The target is SCO2848, a UPF0303 family protein from Streptomyces coelicolor.

Target sequence: MSTAPTAPTVAELEEQERRLVFRRFTNDDAWALGSLLVELAREREAPVAIDIHRAGQQLFHAALPGSAPDNDAWIARKRRVVERYGSASYLVGSRFRAKGTTFEESSRLDPDAYAAHGGSFPVTVAGVGVVGAVTVSGLPQVEDHRLVVEALERFIGE

The starting design, a minibinder of 63 residues: VEELLRGYDEEYGHSLRSFLSQARASGDPAAVRKAKRIGRKYNEALAEEQPEAYRALLELIDQ

Folding the sequences together gives this model.
Amino acid sequence: MSTAPTAPTVAELEEQERRLVFRRFTNDDAWALGSLLVELAREREAPVAIDIHRAGQQLFHAALPGSAPDNDAWIARKRRVVERYGSASYLVGSRFRAKGTTFEESSRLDPDAYAAHGGSFPVTVAGVGVVGAVTVSGLPQVEDHRLVVEALERFIGE
Amino acid sequence: VEELLRGYDEEYGHSLRSFLSQARASGDPAAVRKAKRIGRKYNEALAEEQPEAYRALLELIDQ
């Protein structure tokens, strides 16, 4: 196999969502998580936009050099998938592909409003459920997903 | 390029094109070289799963 990591399987993606759960998620947590994402993206020179929503409110946004307004449109479309399915946008897309189809072919949702591309991940609070989403746009979809997951692993494991 | 990515990663096709376009419009050759280096770095994520997209994106980067 190549030296690059292989794309995660549906089972691996499901395990991430079971593990990456918050005890609480306040406005201060959103600032801290968003700031960590900015730090990670800057270290990697990633030309991304970053967004954190909770309960319909944008709690954090950063547009790093090289990002564009189109990235914010993709963020909204990916976040809507998390809001609709309660699952990471990459996991939703991966489930369709695992069944031999695509989200675009089979979901019956408006592709101008929803996109099951990697990079949006549910903010899940134990005992409550999904309360929001953290989203990155600007890298290949598996890399957008990985960047969000790395930030969550560091944040929650602290 | 977009046609090859439409089935998997239309978002990234748009993002990379926009990123390179911003650098080229800046008038700074160093910014263009940096954008190309970064584009090649992240393009490696496609090499195994999407080899045709990988090659098409290298052509976009090398323009």

The target's site combines a nonpolar loop patch at Leu139 and Pro140, a region around Trp74, Lys78 and His117, and an edge formed by Arg44 to Pro47 and Gly66 to Ala68. The binder meets it with two helices and the loop leading into the first.

Each round makes substitutions in the parent, the best design so far. All structures and effects on binding described here are computed, and only experiments could confirm them.

What does Y8T/H14L/I38R do to the starting design?

Prediction: It scores far below the parent. Originally, binder Ile38 rests against target Glu45, while binder Tyr8 grazes target Gln141 and binder His14 grazes target Asp70 and Trp74. The variant has no reliable placement on the target, and the loss cannot be assigned to one substitution.

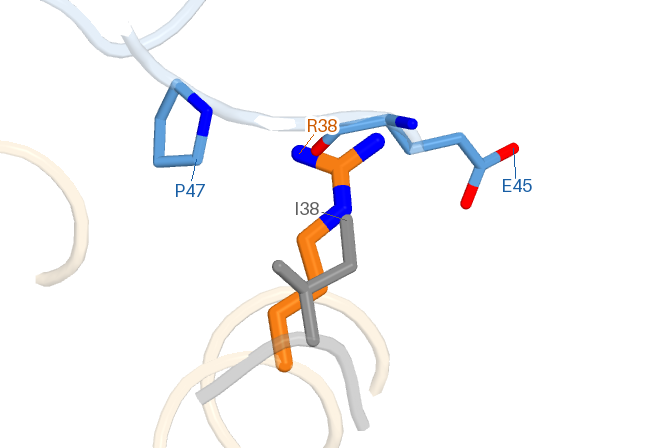
I38R with target Glu45 and Pro47, showing the old side chain in gray, the new one in orange and target residues in blue. Each close-up shows one of several predicted models, with close polar atoms joined by dashes; only those that persist from model to model count as bonds in the text.

How does Q22R fare in the first helix?

Prediction: It scores below the parent. Binder Gln22 hydrogen bonds to the backbone of target Gly66 and Ser67 and lies against Gly66. Arginine keeps only the Ser67 bond. The shorter amide may fit this loop better, although new contacts appear elsewhere.

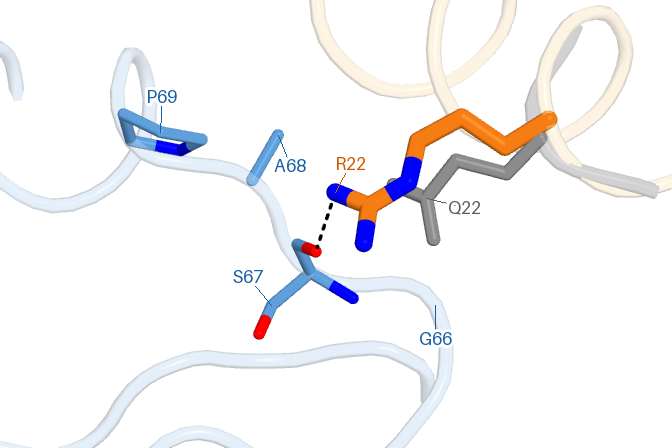
Q22R with target Gly66, Ser67, Ala68 and Pro69.

Does K41R, one positive side chain for another, matter?

Prediction: The variant scores about level with the parent and is not kept. Both side chains hydrogen bond to the backbone of target Arg44. Arginine adds a salt bridge to target Glu45, perhaps of little value because binder Lys34 and Arg37 already pair with that charge.

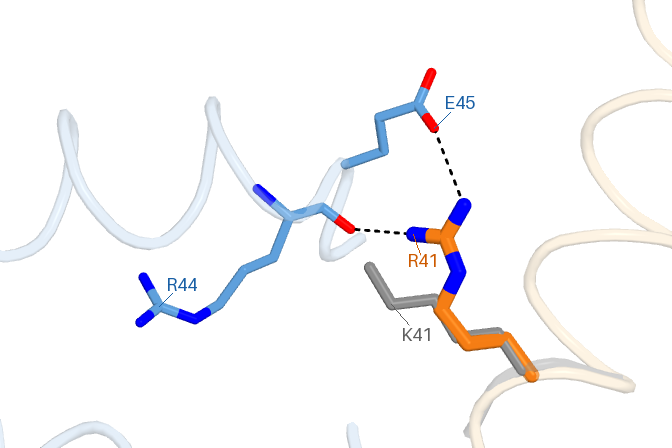
K41R beside target Arg44 and Glu45.

What about Q63E, at the binder's C terminus?

Prediction: Q63E scores above the parent and is carried forward. Neither glutamine nor glutamate holds a lasting contact with the target here, so the contacts do not explain the gain. An effect of overall charge is one possibility.

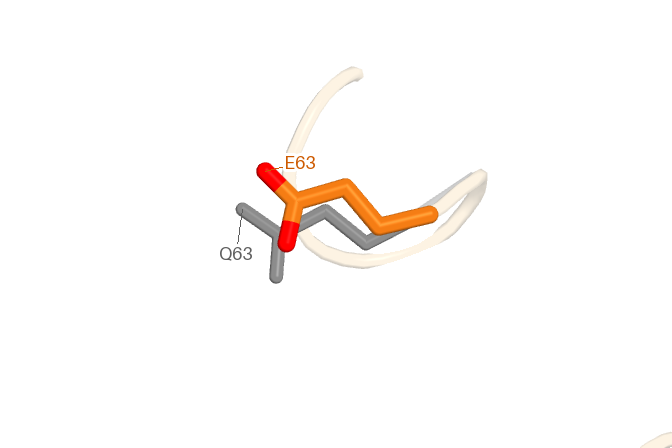
Q63E, with no target residue near enough to draw.

What happens with Q22R/Y42W/L46F?

Prediction: Together they score about the same as the parent, which stays. Binder Trp42 gives up tyrosine's hydrogen bond to the backbone of target Arg44 but lies against Arg44, Leu139, Pro140 and Glu143. Binder Phe46 reaches target Pro140, where leucine had no steady contact. Binder Arg22 again loses the bond to target Gly66, which may offset the added packing.

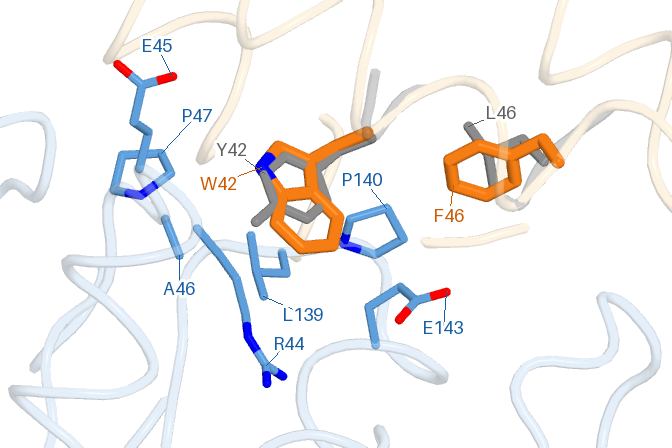
Y42W/L46F with target residues including Arg44, Leu139, Pro140 and Glu143.

And with Y42W/L46F/E49D?

Prediction: This set scores slightly above the parent and replaces it. Binder Trp42 and Phe46 make the same contacts as in the previous round, while Gln22 is retained. Binder Asp49 loses glutamate's faint contact with target Ala7. Larger aromatic rings plausibly cover the nonpolar surface of target Pro140 better, though no substitution is tested alone.

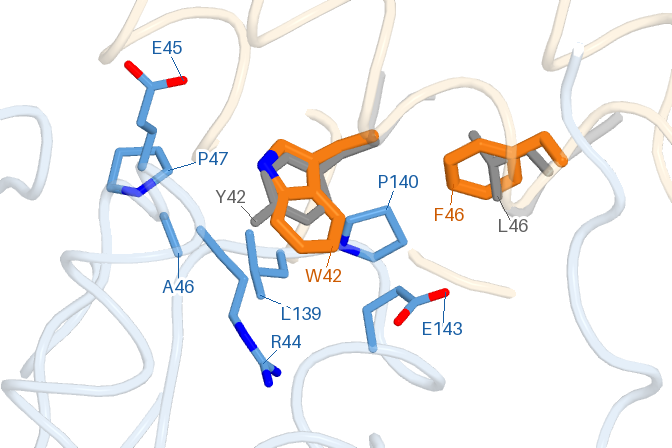
Y42W/L46F with target Arg44 to Pro47, Leu139, Pro140 and Glu143.

What follows from the charge reversal K34E?

Prediction: The score is essentially unchanged, and the parent keeps Lys34. A salt bridge to target Glu45 gives way to two neighboring negative charges. Binder Lys41 now pairs with Glu45, which may compensate.

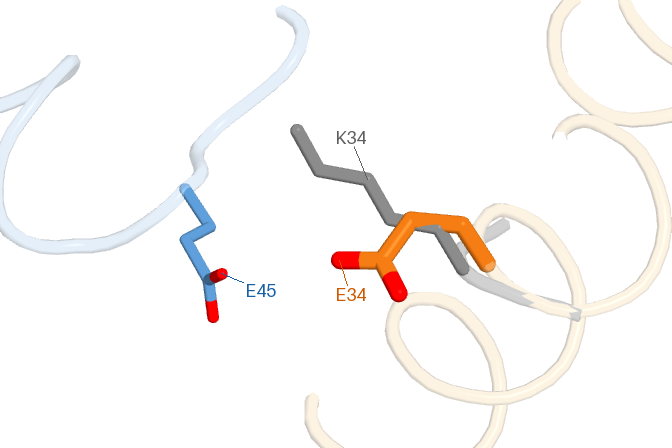
K34E beside target Glu45.

How does Q22R/K36R/N43T compare?

Prediction: It scores far below the parent, with no dependable binding arrangement. In the parent, Gln22 bonds to the backbone of target Gly66 and Ser67, whereas binder Lys36 and Asn43 have no steady partners on the target. These contacts do not explain so large a drop.

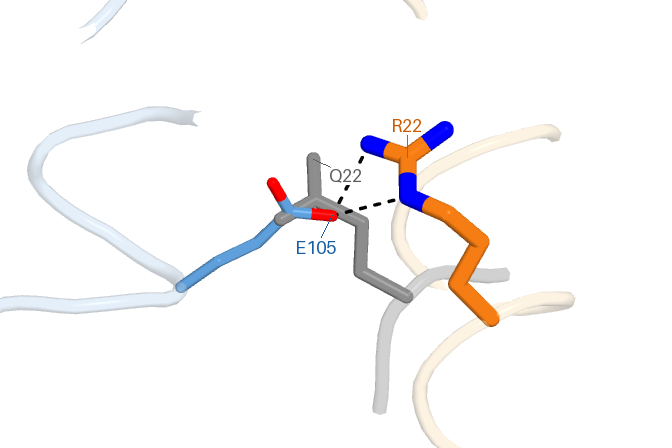
Q22R with target Glu105, the old binder overlaid on the new pose.

What is the effect of Y12N alone?

Prediction: Y12N scores far below the parent. Binder Tyr12 covers target Gly138, Leu139 and Pro140. Asparagine still reaches the latter two, but it is small and polar, and probably cannot replace a broad ring on this nonpolar patch. New contacts elsewhere do not make up the difference.

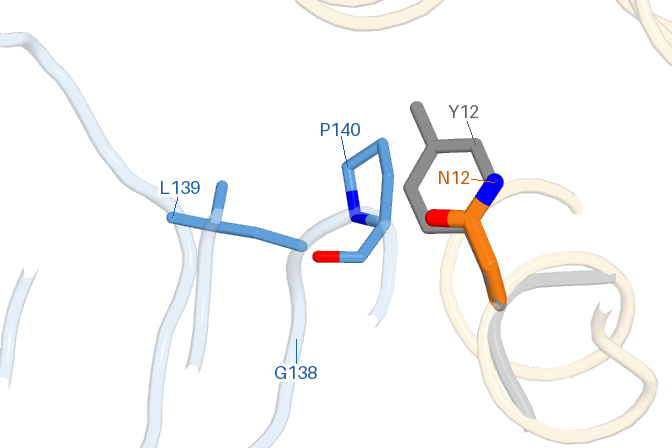
Y12N with target Gly138, Leu139 and Pro140.

Where does F19H/Q22S/E48Y land?

Prediction: Its score falls far below the parent's, and its position on the target is uncertain. In the parent, Phe19 sits against target Pro47 and Gly66, binder Gln22 bonds to the nearby backbone, and binder Glu48 only brushes target Ala4. A more polar ring and a shorter hydrogen bonding side chain could both loosen this end of the first helix.

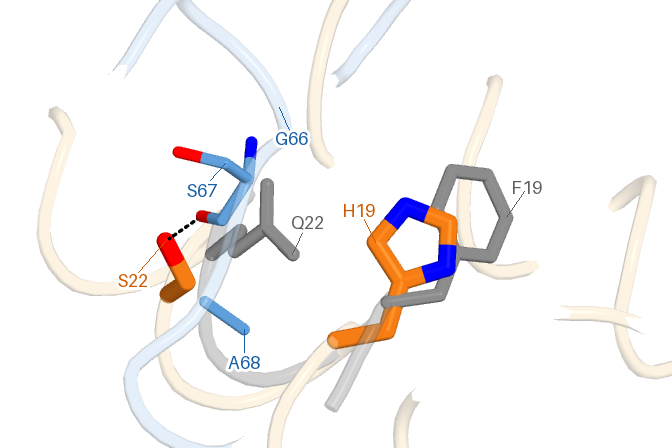
F19H/Q22S with target Gly66, Ser67 and Ala68, the old binder overlaid on the new pose.

What comes of Q22R/N43T/Q50H?

Prediction: Scoring slightly above the parent, it becomes the new one. Binder Arg22 only skims target Ser67, Ala68 and Pro69, without glutamine's backbone bonds. Binder positions 43 and 50 make no persistent target contact before or after. The contacts offer no reason for the gain, and it cannot be credited to arginine.

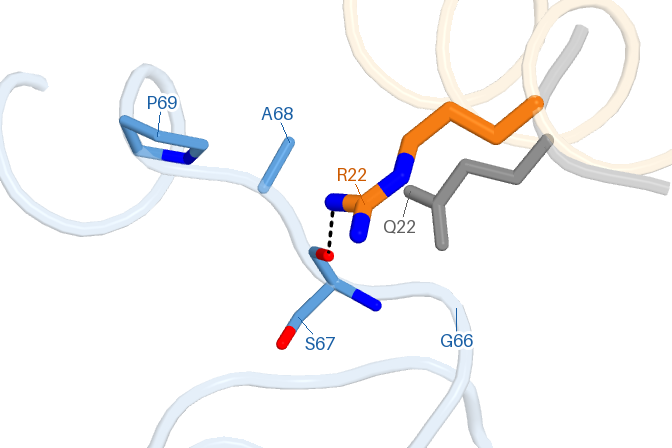
Q22R with the target loop from Gly66 to Pro69.

How does the design respond to D9L/Y12M/S15N?

Prediction: It scores far below the parent and cannot be placed with confidence. In the parent, Asp9 bonds to the backbone of target Gln141, binder Tyr12 covers target Leu139 and Pro140, and binder Ser15 bonds to target Asn71 while touching Gly138. Losing the ring may contribute, as with Y12N, but so may either other substitution.

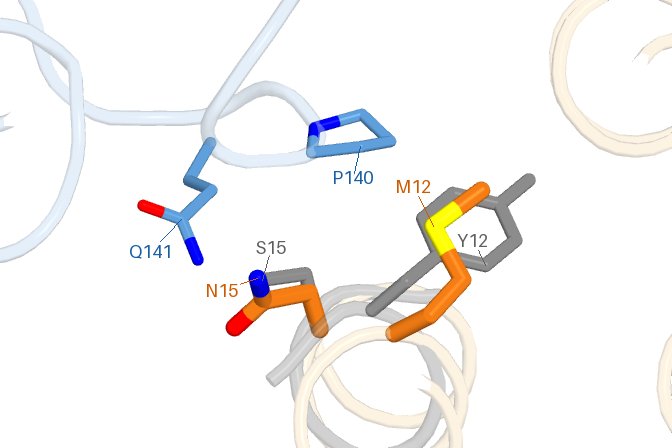
Y12M/S15N with target Pro140 and Gln141, the old binder overlaid on the new pose.

What if the substitutions are D9Q/E11W/F19V?

Prediction: The result scores far below the parent, with no trustworthy pose. The parent's Glu11 lies against target Trp74 and His117, forms a salt bridge with Lys78 and hydrogen bonds to Ser137. Bulky, neutral tryptophan cannot supply that charge pairing. The contacts of binder Asp9 with target Gln141 and binder Phe19 with target Pro47 are also at stake, so the cause may be shared.

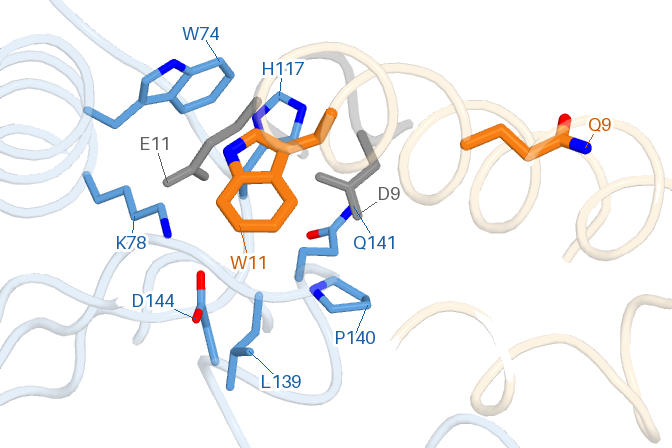
D9Q/E11W with target residues including Trp74, Lys78, His117 and Gln141.

What does E11D/R22Q/F46L, which restores two starting residues, yield?

Prediction: A score far below the parent's, and no clear docking position. Aspartate keeps the charge of binder Glu11 but is one carbon shorter, and may not reach target Lys78 and Ser137. Binder Phe46's ring against target Pro140 is also removed. Since binder Gln22 and Leu46 both occur in earlier parents, E11D is the likeliest cause, though it is not isolated.

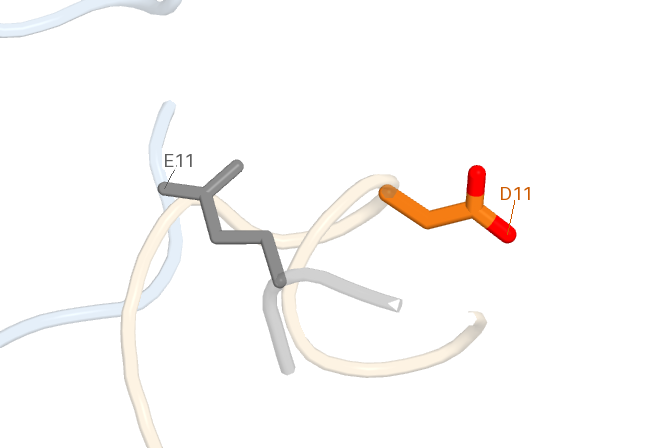
E11D, with the old binder overlaid on the new pose and no target residue near enough to draw.

How does D9T/K34V/W42V turn out?

Prediction: This variant scores far below the parent, and its placement is unresolved. The parent's Lys34 hardly meets target Glu45, but binder Asp9 and Trp42 both engage the target loop around Pro140. Valine offers much less surface than tryptophan and favors helices less, so both packing and helix stability could suffer.

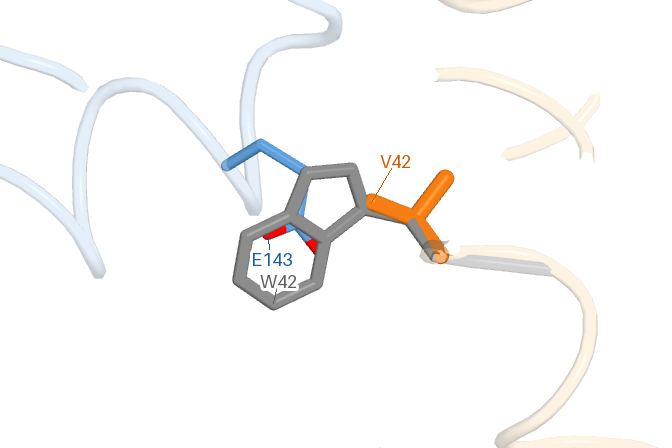
W42V with target Glu143, the old binder overlaid on the new pose.

What changes with Y8S/E11I/R37Y?

Prediction: The score drops far below the parent's. Binder Ile11 still touches target Trp74 and His117 but loses the salt bridge to Lys78 and the hydrogen bond to Ser137. Binder Tyr37 only grazes target Glu45, where arginine formed a salt bridge. Binder Ser8 preserves the backbone bond to target Gln141. The lost polar pairings are a plausible cause, though their separate costs are unknown.

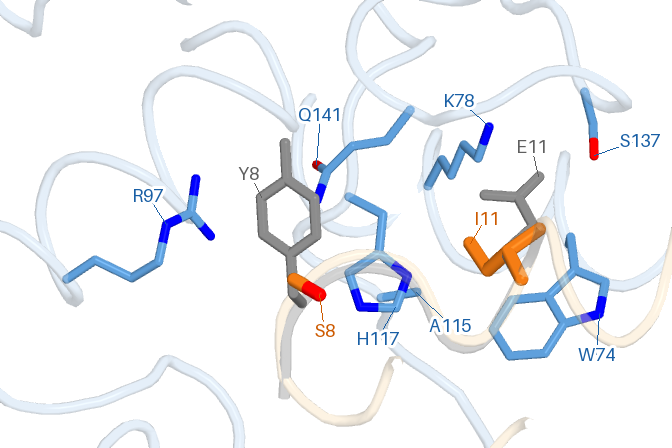
Y8S/E11I with target residues including Trp74, Lys78, Arg97, Ser137 and Gln141.

What does K36R do by itself?

Prediction: It scores slightly above the parent and is kept. Neither side chain steadily contacts the target, leaving the gain unexplained. This design differs from the much lower scoring Q22R/K36R/N43T variant only by Q50H, also without steady contact, so outcomes can depend on background in ways the interface does not show.

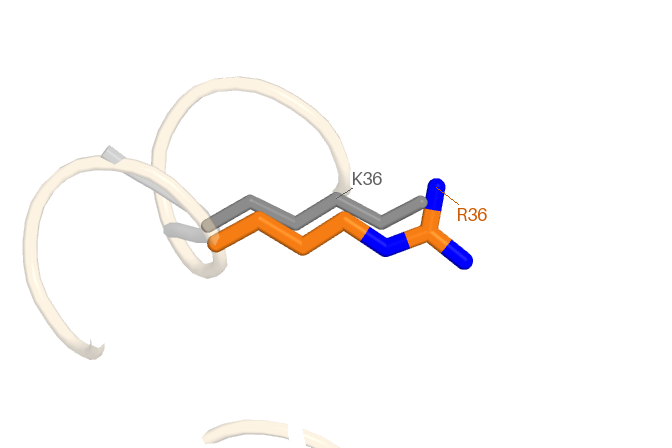
K36R, with no target residue close enough to be shown.

How does G7S fare in the loop before the first helix?

Prediction: G7S scores far below the parent and leaves no reliable pose. Binder Gly7 only brushes target Thr102 and Glu104, so its contacts explain little. Glycine can adopt backbone angles that are unfavorable for other residues, and may let this loop position binder residues 8 to 12.

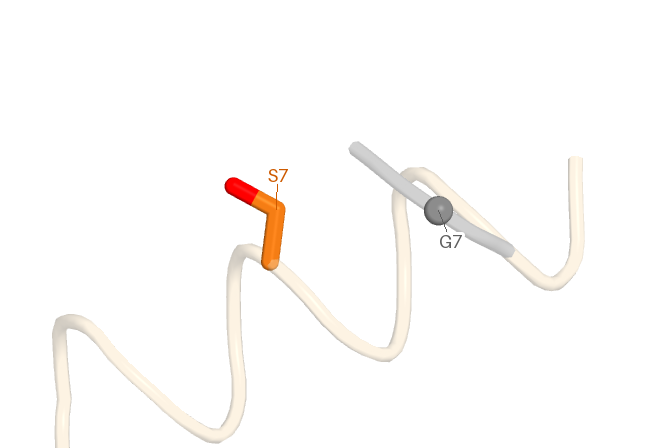
G7S, with the old binder overlaid on the new pose and no target residue close enough to be shown.

The best design overall comes from the K36R round and carries Q22R/K36R/Y42W/N43T/L46F/E49D/Q50H/Q63E. It scores far above the starting design, and its interface is predicted with confidence.

Final sequence: VEELLRGYDEEYGHSLRSFLSRARASGDPAAVRKARRIGRKWTEAFAEDHPEAYRALLELIDE

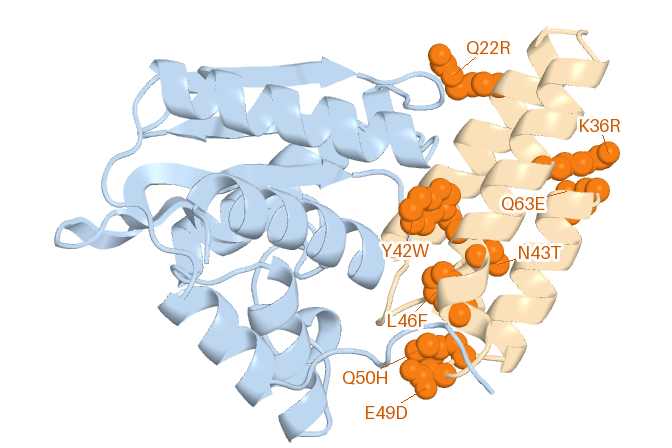
The whole final complex, with the target pale blue, the binder pale orange and side chains that differ from the start as orange spheres.

What does this target want from a binder?

The predictions favor aromatic cover for target Leu139 and Pro140. Binder Tyr12 has the most direct support, while Trp42 and Phe46 extend the packing as part of a slightly favorable set. Binder Phe19 and Ile38 provide further nonpolar contact at target Pro47.

They also favor keeping the polar partners, although the evidence comes from combined substitutions: binder Glu11, a long acidic side chain, for target Lys78 and Ser137; binder Asp9 for the backbone of target Gln141; the small binder Ser15 for target Asn71; and the positive binder Arg37 for target Glu45. An additional salt bridge to Glu45 brings no clear predicted benefit. Binder Glu63 and Arg36 are favored without any steady target contact.

In the binder, the predictions argue against replacing Gly7 even with serine, putting a small polar residue at position 12, and combinations that shorten or neutralize Glu11 or shrink the aromatic side chains at positions 19 and 42.